# Reading a minibinder interface on LptC

Our target was LptC, a periplasmic protein of the lipopolysaccharide export transporter, here from unclassified Ignavibacteria. Its site was a mostly β-stranded surface mixing aromatic and charged residues.

The target sequence: MNYKNFLFVFLSLFISDCNKESTTEPTDALPAIDLLVGNQYLFNYGEFSGIVYFDWFMTTHILRDTIIEENKYFIFSSGEIARTTSTTVFLWNGYTDIIWYRFDVELGDDIIYFGKQLKVTSITTDAVFVSTQKIISASNADFTPDTTITIRYATKFGILSTSKMISDKRWGSRLEGAKINSIKYGNYFP

The 64-residue starting binder: MSKQLVRISKNASPESVKLLNKFFGGNYDPENLEDVEFEIEMTDEESADFHKAFLKILLDDDDE

Predicted structure:
Amino acid sequence: MNYKNFLFVFLSLFISDCNKESTTEPTDALPAIDLLVGNQYLFNYGEFSGIVYFDWFMTTHILRDTIIEENKYFIFSSGEIARTTSTTVFLWNGYTDIIWYRFDVELGDDIIYFGKQLKVTSITTDAVFVSTQKIISASNADFTPDTTITIRYATKFGILSTSKMISDKRWGSRLEGAKINSIKYGNYFP
Amino acid sequence: MSKQLVRISKNASPESVKLLNKFFGGNYDPENLEDVEFEIEMTDEESADFHKAFLKILLDDDDE
């Protein structure tokens, strides 16, 4: 019963950044991630501690787009309503934008992910499937070493994994494949 | 309206079995568990509810 829908906390909004930064951005700035109606994302969810104790697969897809306060958002089957700039992915929480995750970060920077304070632990350029992307990892291990939350996300693809580790047990989700603009990556979708 | 494949190892933790029973309507007993695999269908609304519930479990237990 206690799976409370907590509204996302307005911890750090770029509301003031929405005003005038466009004059200094690159004129051909590509969106940080590829949001298109019909995109599909295959996630494997489960409990993993060296071996798989259980898992399941769920496909999330972008159902449609909509305009909210003059910005184009994409509606995911998993419930997120998101838009992207060249650096930042935002969620609409029903009242305002909040930052979901962002790519203009440095090692050690604080980020807020669904109300959790994490620190950036890794920034790399590496393959996601067969595509080279910027990959960022963040965790709260410095704050809660006995219970660690880690996220990984990449340009183009978005969230790669979310995990929680308690002692030596790990629950999480990981991206196993994607279909973006009709191009398939990773595991084949049925 | 999407298919979800669920797999359970006989060695799944009691916590994981509790989650599976809660969200997939099973009556699995962690003390008498065998490897199983099954498919279920979920509407987009059910999938969103499940996703939100799983994220809450991953990101934090409800302290309230």

The binder laid its first strand along target residues Y53 to F57, with two helices alongside. All structures and outcomes here were computed, not measured. Each step mutated the reference, the best binder so far, and only improvements were carried forward.

## Q4->I/L5->P

We began on the binder's strand, where Q4 touched target M58 and L5 made a backbone hydrogen bond with target F57. Compared with the reference, the pair was predicted to preserve affinity. Isoleucine added target W56, and proline kept the bond while packing on F57, yet the extra contact brought no clear benefit.

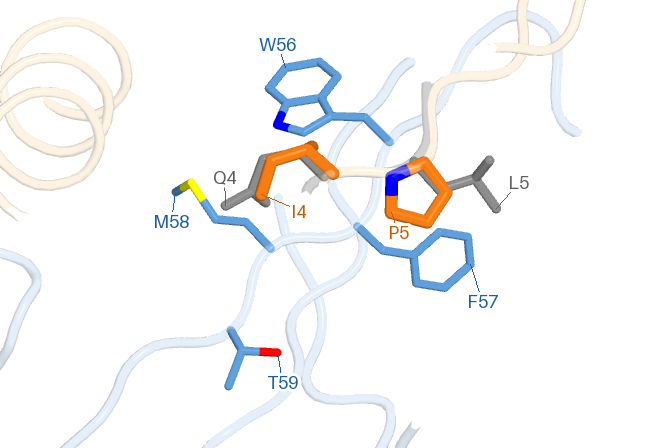
Q4->I/L5->P near target W56, F57 and M58, with old side chains gray, new ones orange and target residues blue. Here and below, any dashes link polar atoms that lie close in one sampled model; some don't hold up in repeat predictions, and the text doesn't count them.

## R7->N/F23->D

Strand residue R7 formed a salt bridge with target D55; F23, in the first helix, had no stable partner. These mutations weakened the modelled association. Asparagine still hydrogen-bonded to D55, but without a charge. That may explain it, though aspartate could also have unsettled the helix.

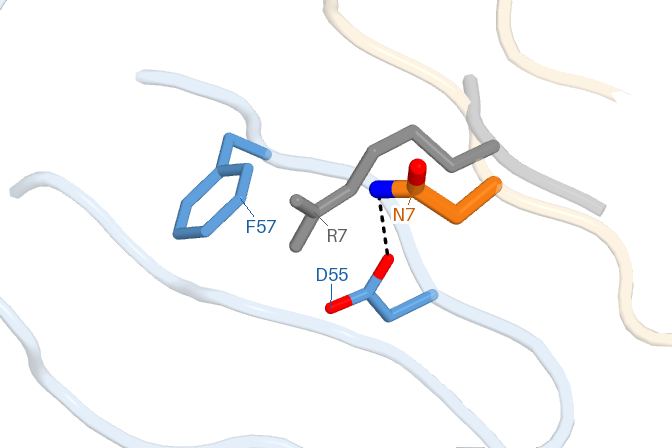
R7->N beside target D55 and F57.

## K52->I/D61->L

K52, in the second helix, only brushed target N5, and D61, in the tail, held nothing consistently. The pair was predicted to be binding-neutral. Isoleucine found no partner and leucine just grazed target F114, so both seemed peripheral.

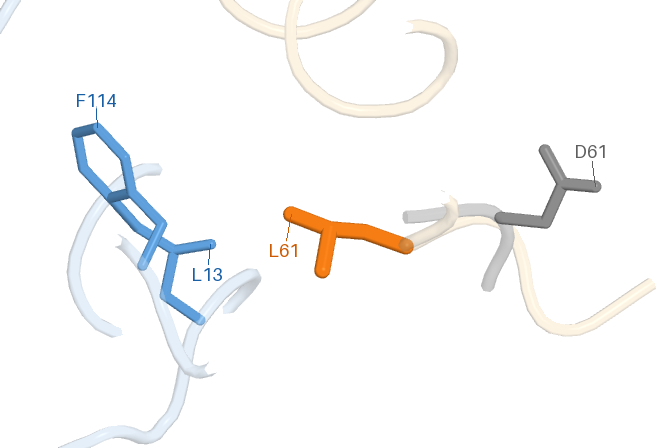
D61->L near target L13 and F114, with the old binder overlaid on the new pose.

## I8->V/L59->N

Strand residue I8 lightly touched target Y53 and F54, while L59, late in the second helix, nestled against target Y113, F114, K116 and I149. Affinity was predicted to fall. Valine packed on target F54, but asparagine kept only F114 and a backbone hydrogen bond to K116. A polar amide probably suited that greasy patch poorly.

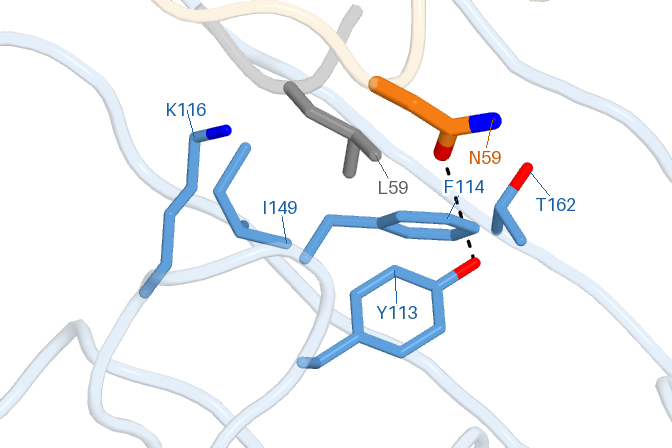
L59->N among target Y113, F114, K116 and I149.

## L5->V/K52->R

Here again were L5, backbone-bonded to target F57, and K52, skimming target N5. The mutations did not appreciably alter the computed association. Valine lost the steady bond, and arginine merely brushed target S78 and G79. Both positions appeared tolerant.

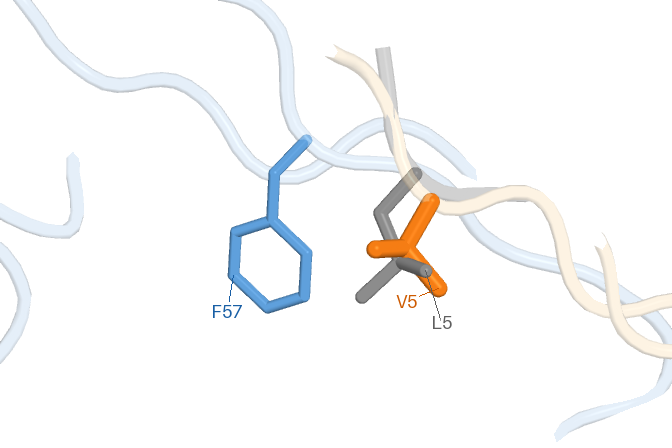
L5->V next to target F57.

## F50->L/H51->K

In the second helix, F50 lacked a lasting contact, while H51 hydrogen-bonded to target Y45 and E80 and leaned on S78. This was a large predicted gain for binding, and the design became the reference. Leucine reached target W56, and lysine formed a salt bridge with E80. Better hydrophobic fit and charge pairing were both plausible causes, and we could not separate them.

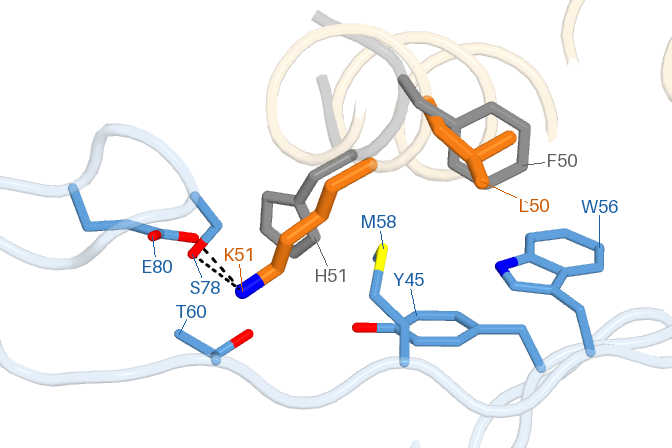
F50->L/H51->K facing target Y45, W56, S78 and E80.

## Q4->I/D63->A

Q4 still rested on target M58, and D63, in the tail, had no regular partner. The pair was predicted to enhance affinity, and we carried both forward. Isoleucine covered target W56 and M58, alanine stayed free, and binder F23 now met W56 too. Fuller burial of that tryptophan may have helped, but recall that Q4->I with L5->P had made no clear difference.

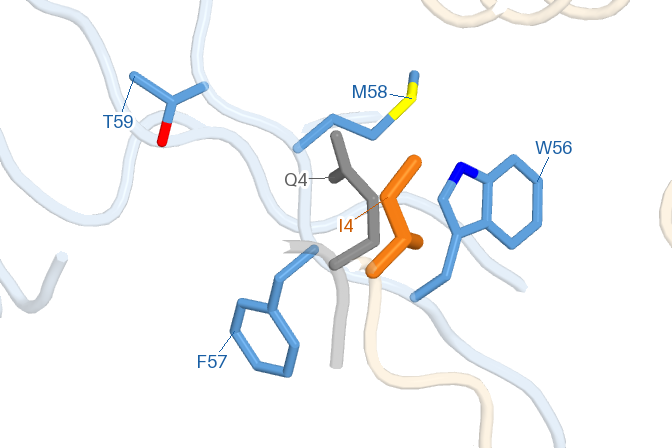
Q4->I beside target W56 and M58.

## V6->A/L55->M

In this reference, strand residue V6 only skimmed target F54, D55 and W56, and L55, in the second helix, had no firm contact. The modelled association was essentially unchanged. Alanine met target W56 and methionine met F114, while binder F23 left W56, so gains and losses perhaps cancelled.

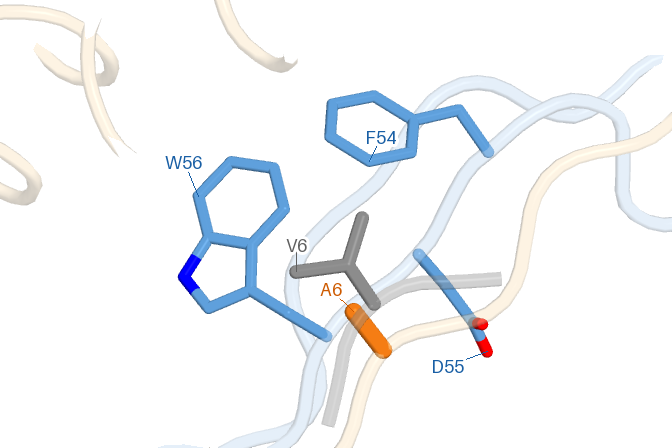
V6->A over target F54, D55 and W56.

## F54->L/D60->L

The binder's own F54, in the second helix, lay against target Y45, W56 and G172; D60 made a backbone hydrogen bond to target K164. This was a large predicted loss for binding. Leucine 54 touched target Y45 and W171 but gave up W56 and G172, and leucine 60 lost the bond. Glycine leaves room for a flat ring, which leucine probably replaced poorly.

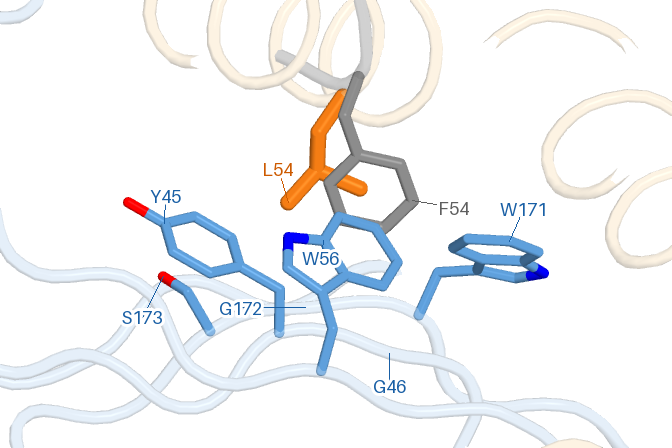
F54->L amid target Y45, W56, W171 and G172.

## S9->K/S16->L

S9 paired its backbone with target Y53, and S16, in the first helix, hydrogen-bonded to target E47 beside target F54. Affinity was predicted to drop sharply. Lysine kept the pairing, but leucine traded the hydrogen bond for packing on target E47, F54 and W171. Binder L19, F23 and F24 each lost an aromatic contact, suggesting that added bulk displaced the helix.

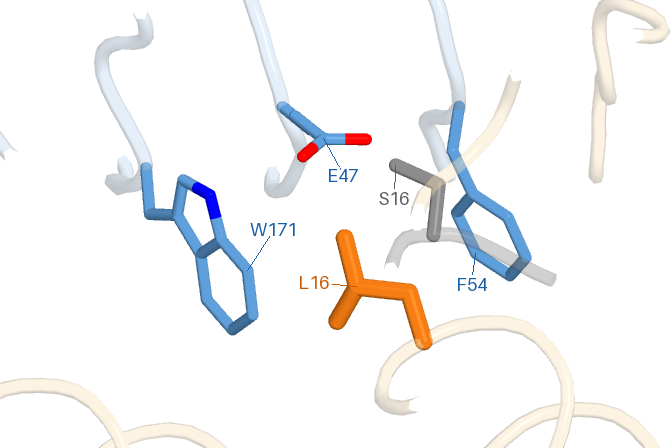
S16->L against target E47, F54 and W171.

## I4->M/S9->V

On the strand, I4 spanned target W56 and M58, and S9 lay along target Y53. The mutations weakened the predicted association. Valine kept Y53 and added target V52, but methionine lost W56, as did binder F23. Thinner cover over the tryptophan was a possible cause.

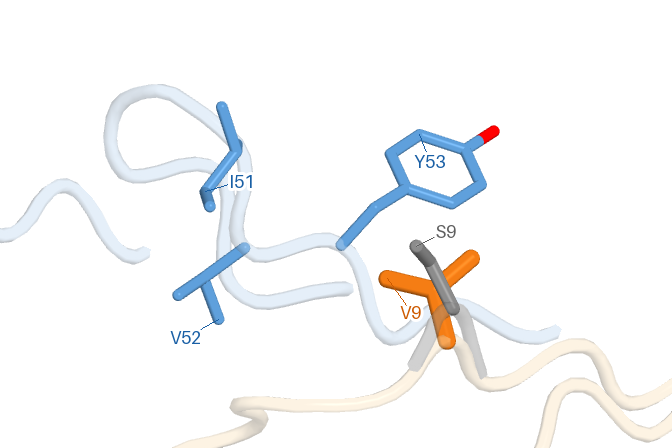
S9->V alongside target V52 and Y53.

## A12->L/L19->I

Loop residue A12 grazed target Y53, while L19, in the first helix, packed on target F54 and W171. The pair was a computed loss for binding. Leucine reached target F54 and isoleucine added W56, although binder F23 let go of it. These contacts did not readily explain the decline.

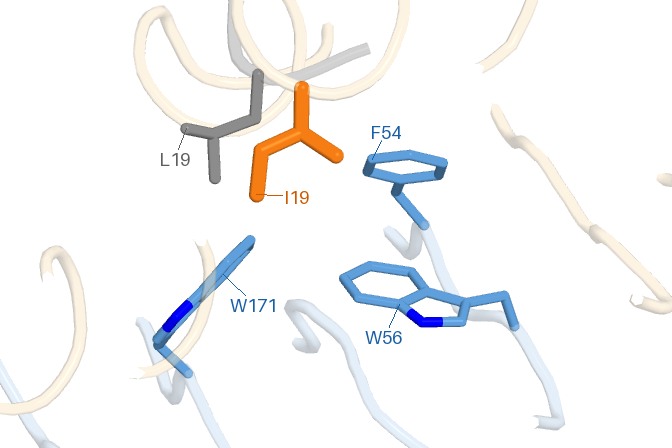
L19->I near target F54, W56 and W171.

## R7->D/F24->L

R7 bridged to target D55 and touched F57; F24, in the first helix, covered target F54 and W56. The pair was predicted to reduce affinity greatly. Aspartate placed a negative charge beside D55, and leucine held neither aromatic. Repulsion and lost packing likely both contributed.

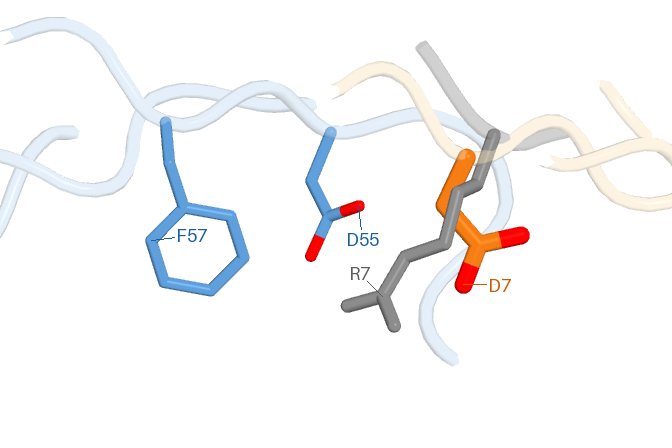
R7->D by target D55 and F57.

## K52->L/L58->P

In the second helix, K52 brushed target S78, and L58 sat on target T162, W171 and G172. The modelled association became much weaker. Leucine 52 had no steady partner, and proline barely reached target K164, I166 and W171. Since position 52 had tolerated other changes, the likelier cause was proline, which removes bulk and disrupts helical hydrogen bonding.

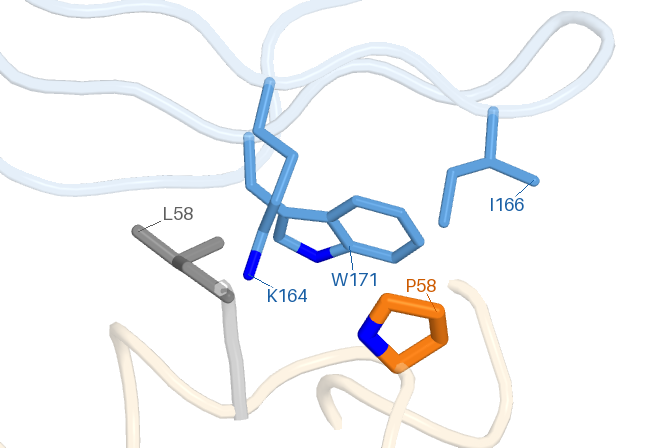
L58->P near target K164, I166 and W171, with the old binder superimposed on the new pose.

## L5->P/D49->A

L5 held its backbone bond to target F57, while D49, in the second helix, had no persistent contact. This was a predicted gain for binding, and gave us a new reference. Proline again kept the bond and packed on F57; alanine stayed off the interface. Alanine favors helices, which may have mattered, since the earlier pair containing L5->P had been neutral. Neither mutation was tested alone.

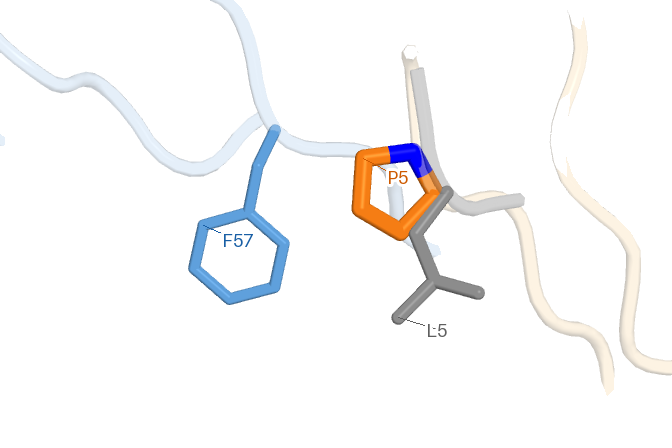
L5->P against target F57.

## R7->K/L50->F

R7 paired with target D55, and L50, in the second helix, packed on target W56 and M58. Affinity was predicted to fall steeply. Lysine kept the backbone bond but lost the salt bridge despite its charge. Phenylalanine retained both partners, yet binder K51 lost its bridge to target E80, perhaps nudged by the larger ring. Losing both bridges probably hurt.

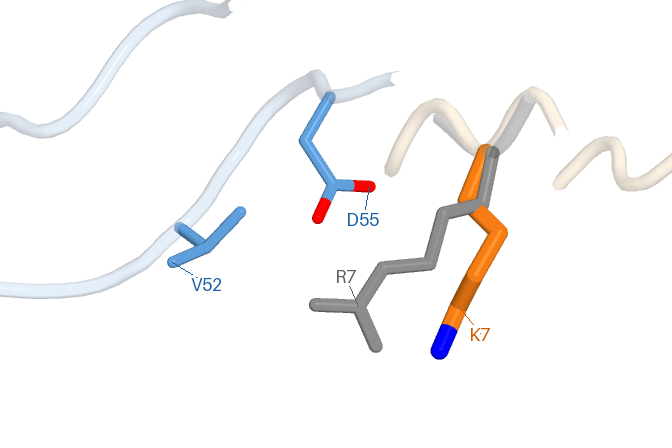
R7->K near target V52 and D55.

## L20->F/F54->I

L20, in the first helix, touched target F54; the binder's F54 lay on target Y45, G46, W56 and G172. The computed association weakened greatly. Phenylalanine 20 kept its partner, but isoleucine lost both glycines. As with leucine, a branched side chain seemed a poor substitute for the ring, though each came with a second mutation.

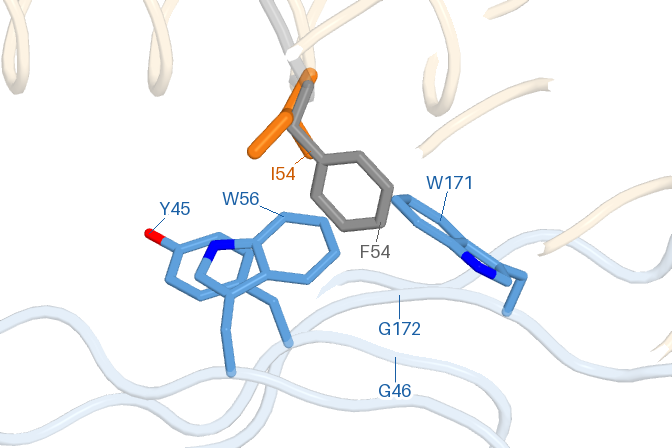
F54->I among target Y45, G46, W56 and G172.

## A12->S/A48->V

Loop residue A12 rested on target Y53, and A48, in the second helix, on target S78. This was a large predicted loss for binding. Serine hydrogen-bonded to the backbone of Y53, and valine stayed on S78, but binder K51 lost its hydrogen bond there. Valine may have crowded the helix, though the contacts left the size of the drop unexplained.

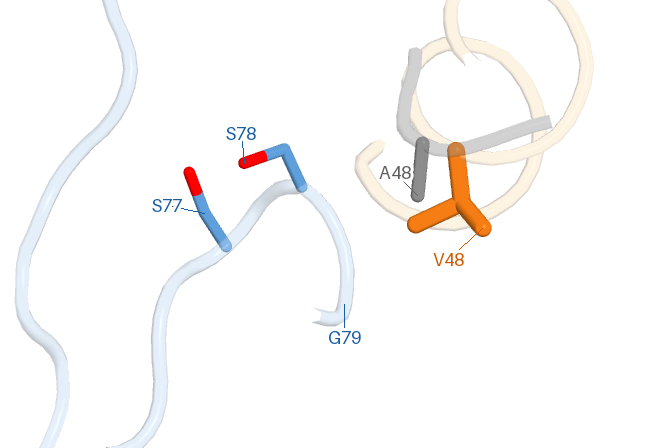
A48->V beside target S77, S78 and G79.

## What this target wants

The best design carried Q4->I/L5->P/D49->A/F50->L/H51->K/D63->A. It was predicted to bind far better than the start, with a confidently modelled interface.

Its sequence: MSKIPVRISKNASPESVKLLNKFFGGNYDPENLEDVEFEIEMTDEESAALKKAFLKILLDDDAE

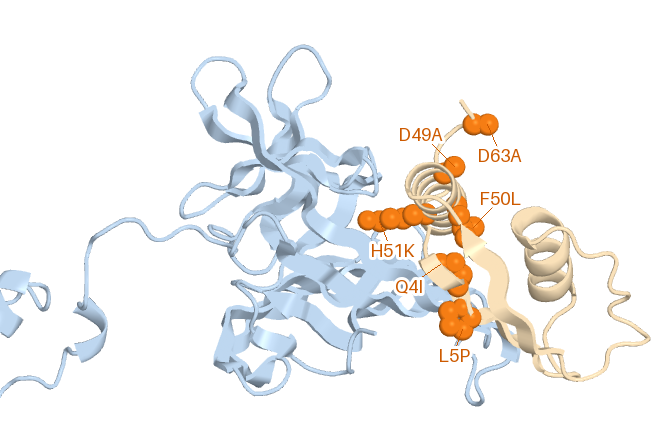
The final complex, with the target pale blue, the binder pale orange and side chains that differ from the start as orange spheres.

So what should you take home? Mutations came in pairs, so these preferences were inferred. The predictions favored a binder strand paired with target Y53, D55 and F57, with arginine at binder position 7 meeting D55. They favored lysine at 51 facing target E80, and hydrophobic cover for target W56 from binder I4, F23, F24 and L50.

In the second helix, they favored phenylalanine at 54, over the target's glycines, and leucines at 58 and 59, near target W171 and F114 respectively. Small residues appeared to suit the rest: serine at 16 to hydrogen-bond with target E47, and alanines at 12 and 48.

The predictions argued against replacing R7, even with lysine, and against bulk at 16, a branched side chain at 54, proline at 58 or a polar residue at 59. Binder positions 5, 52 and 61 looked more forgiving.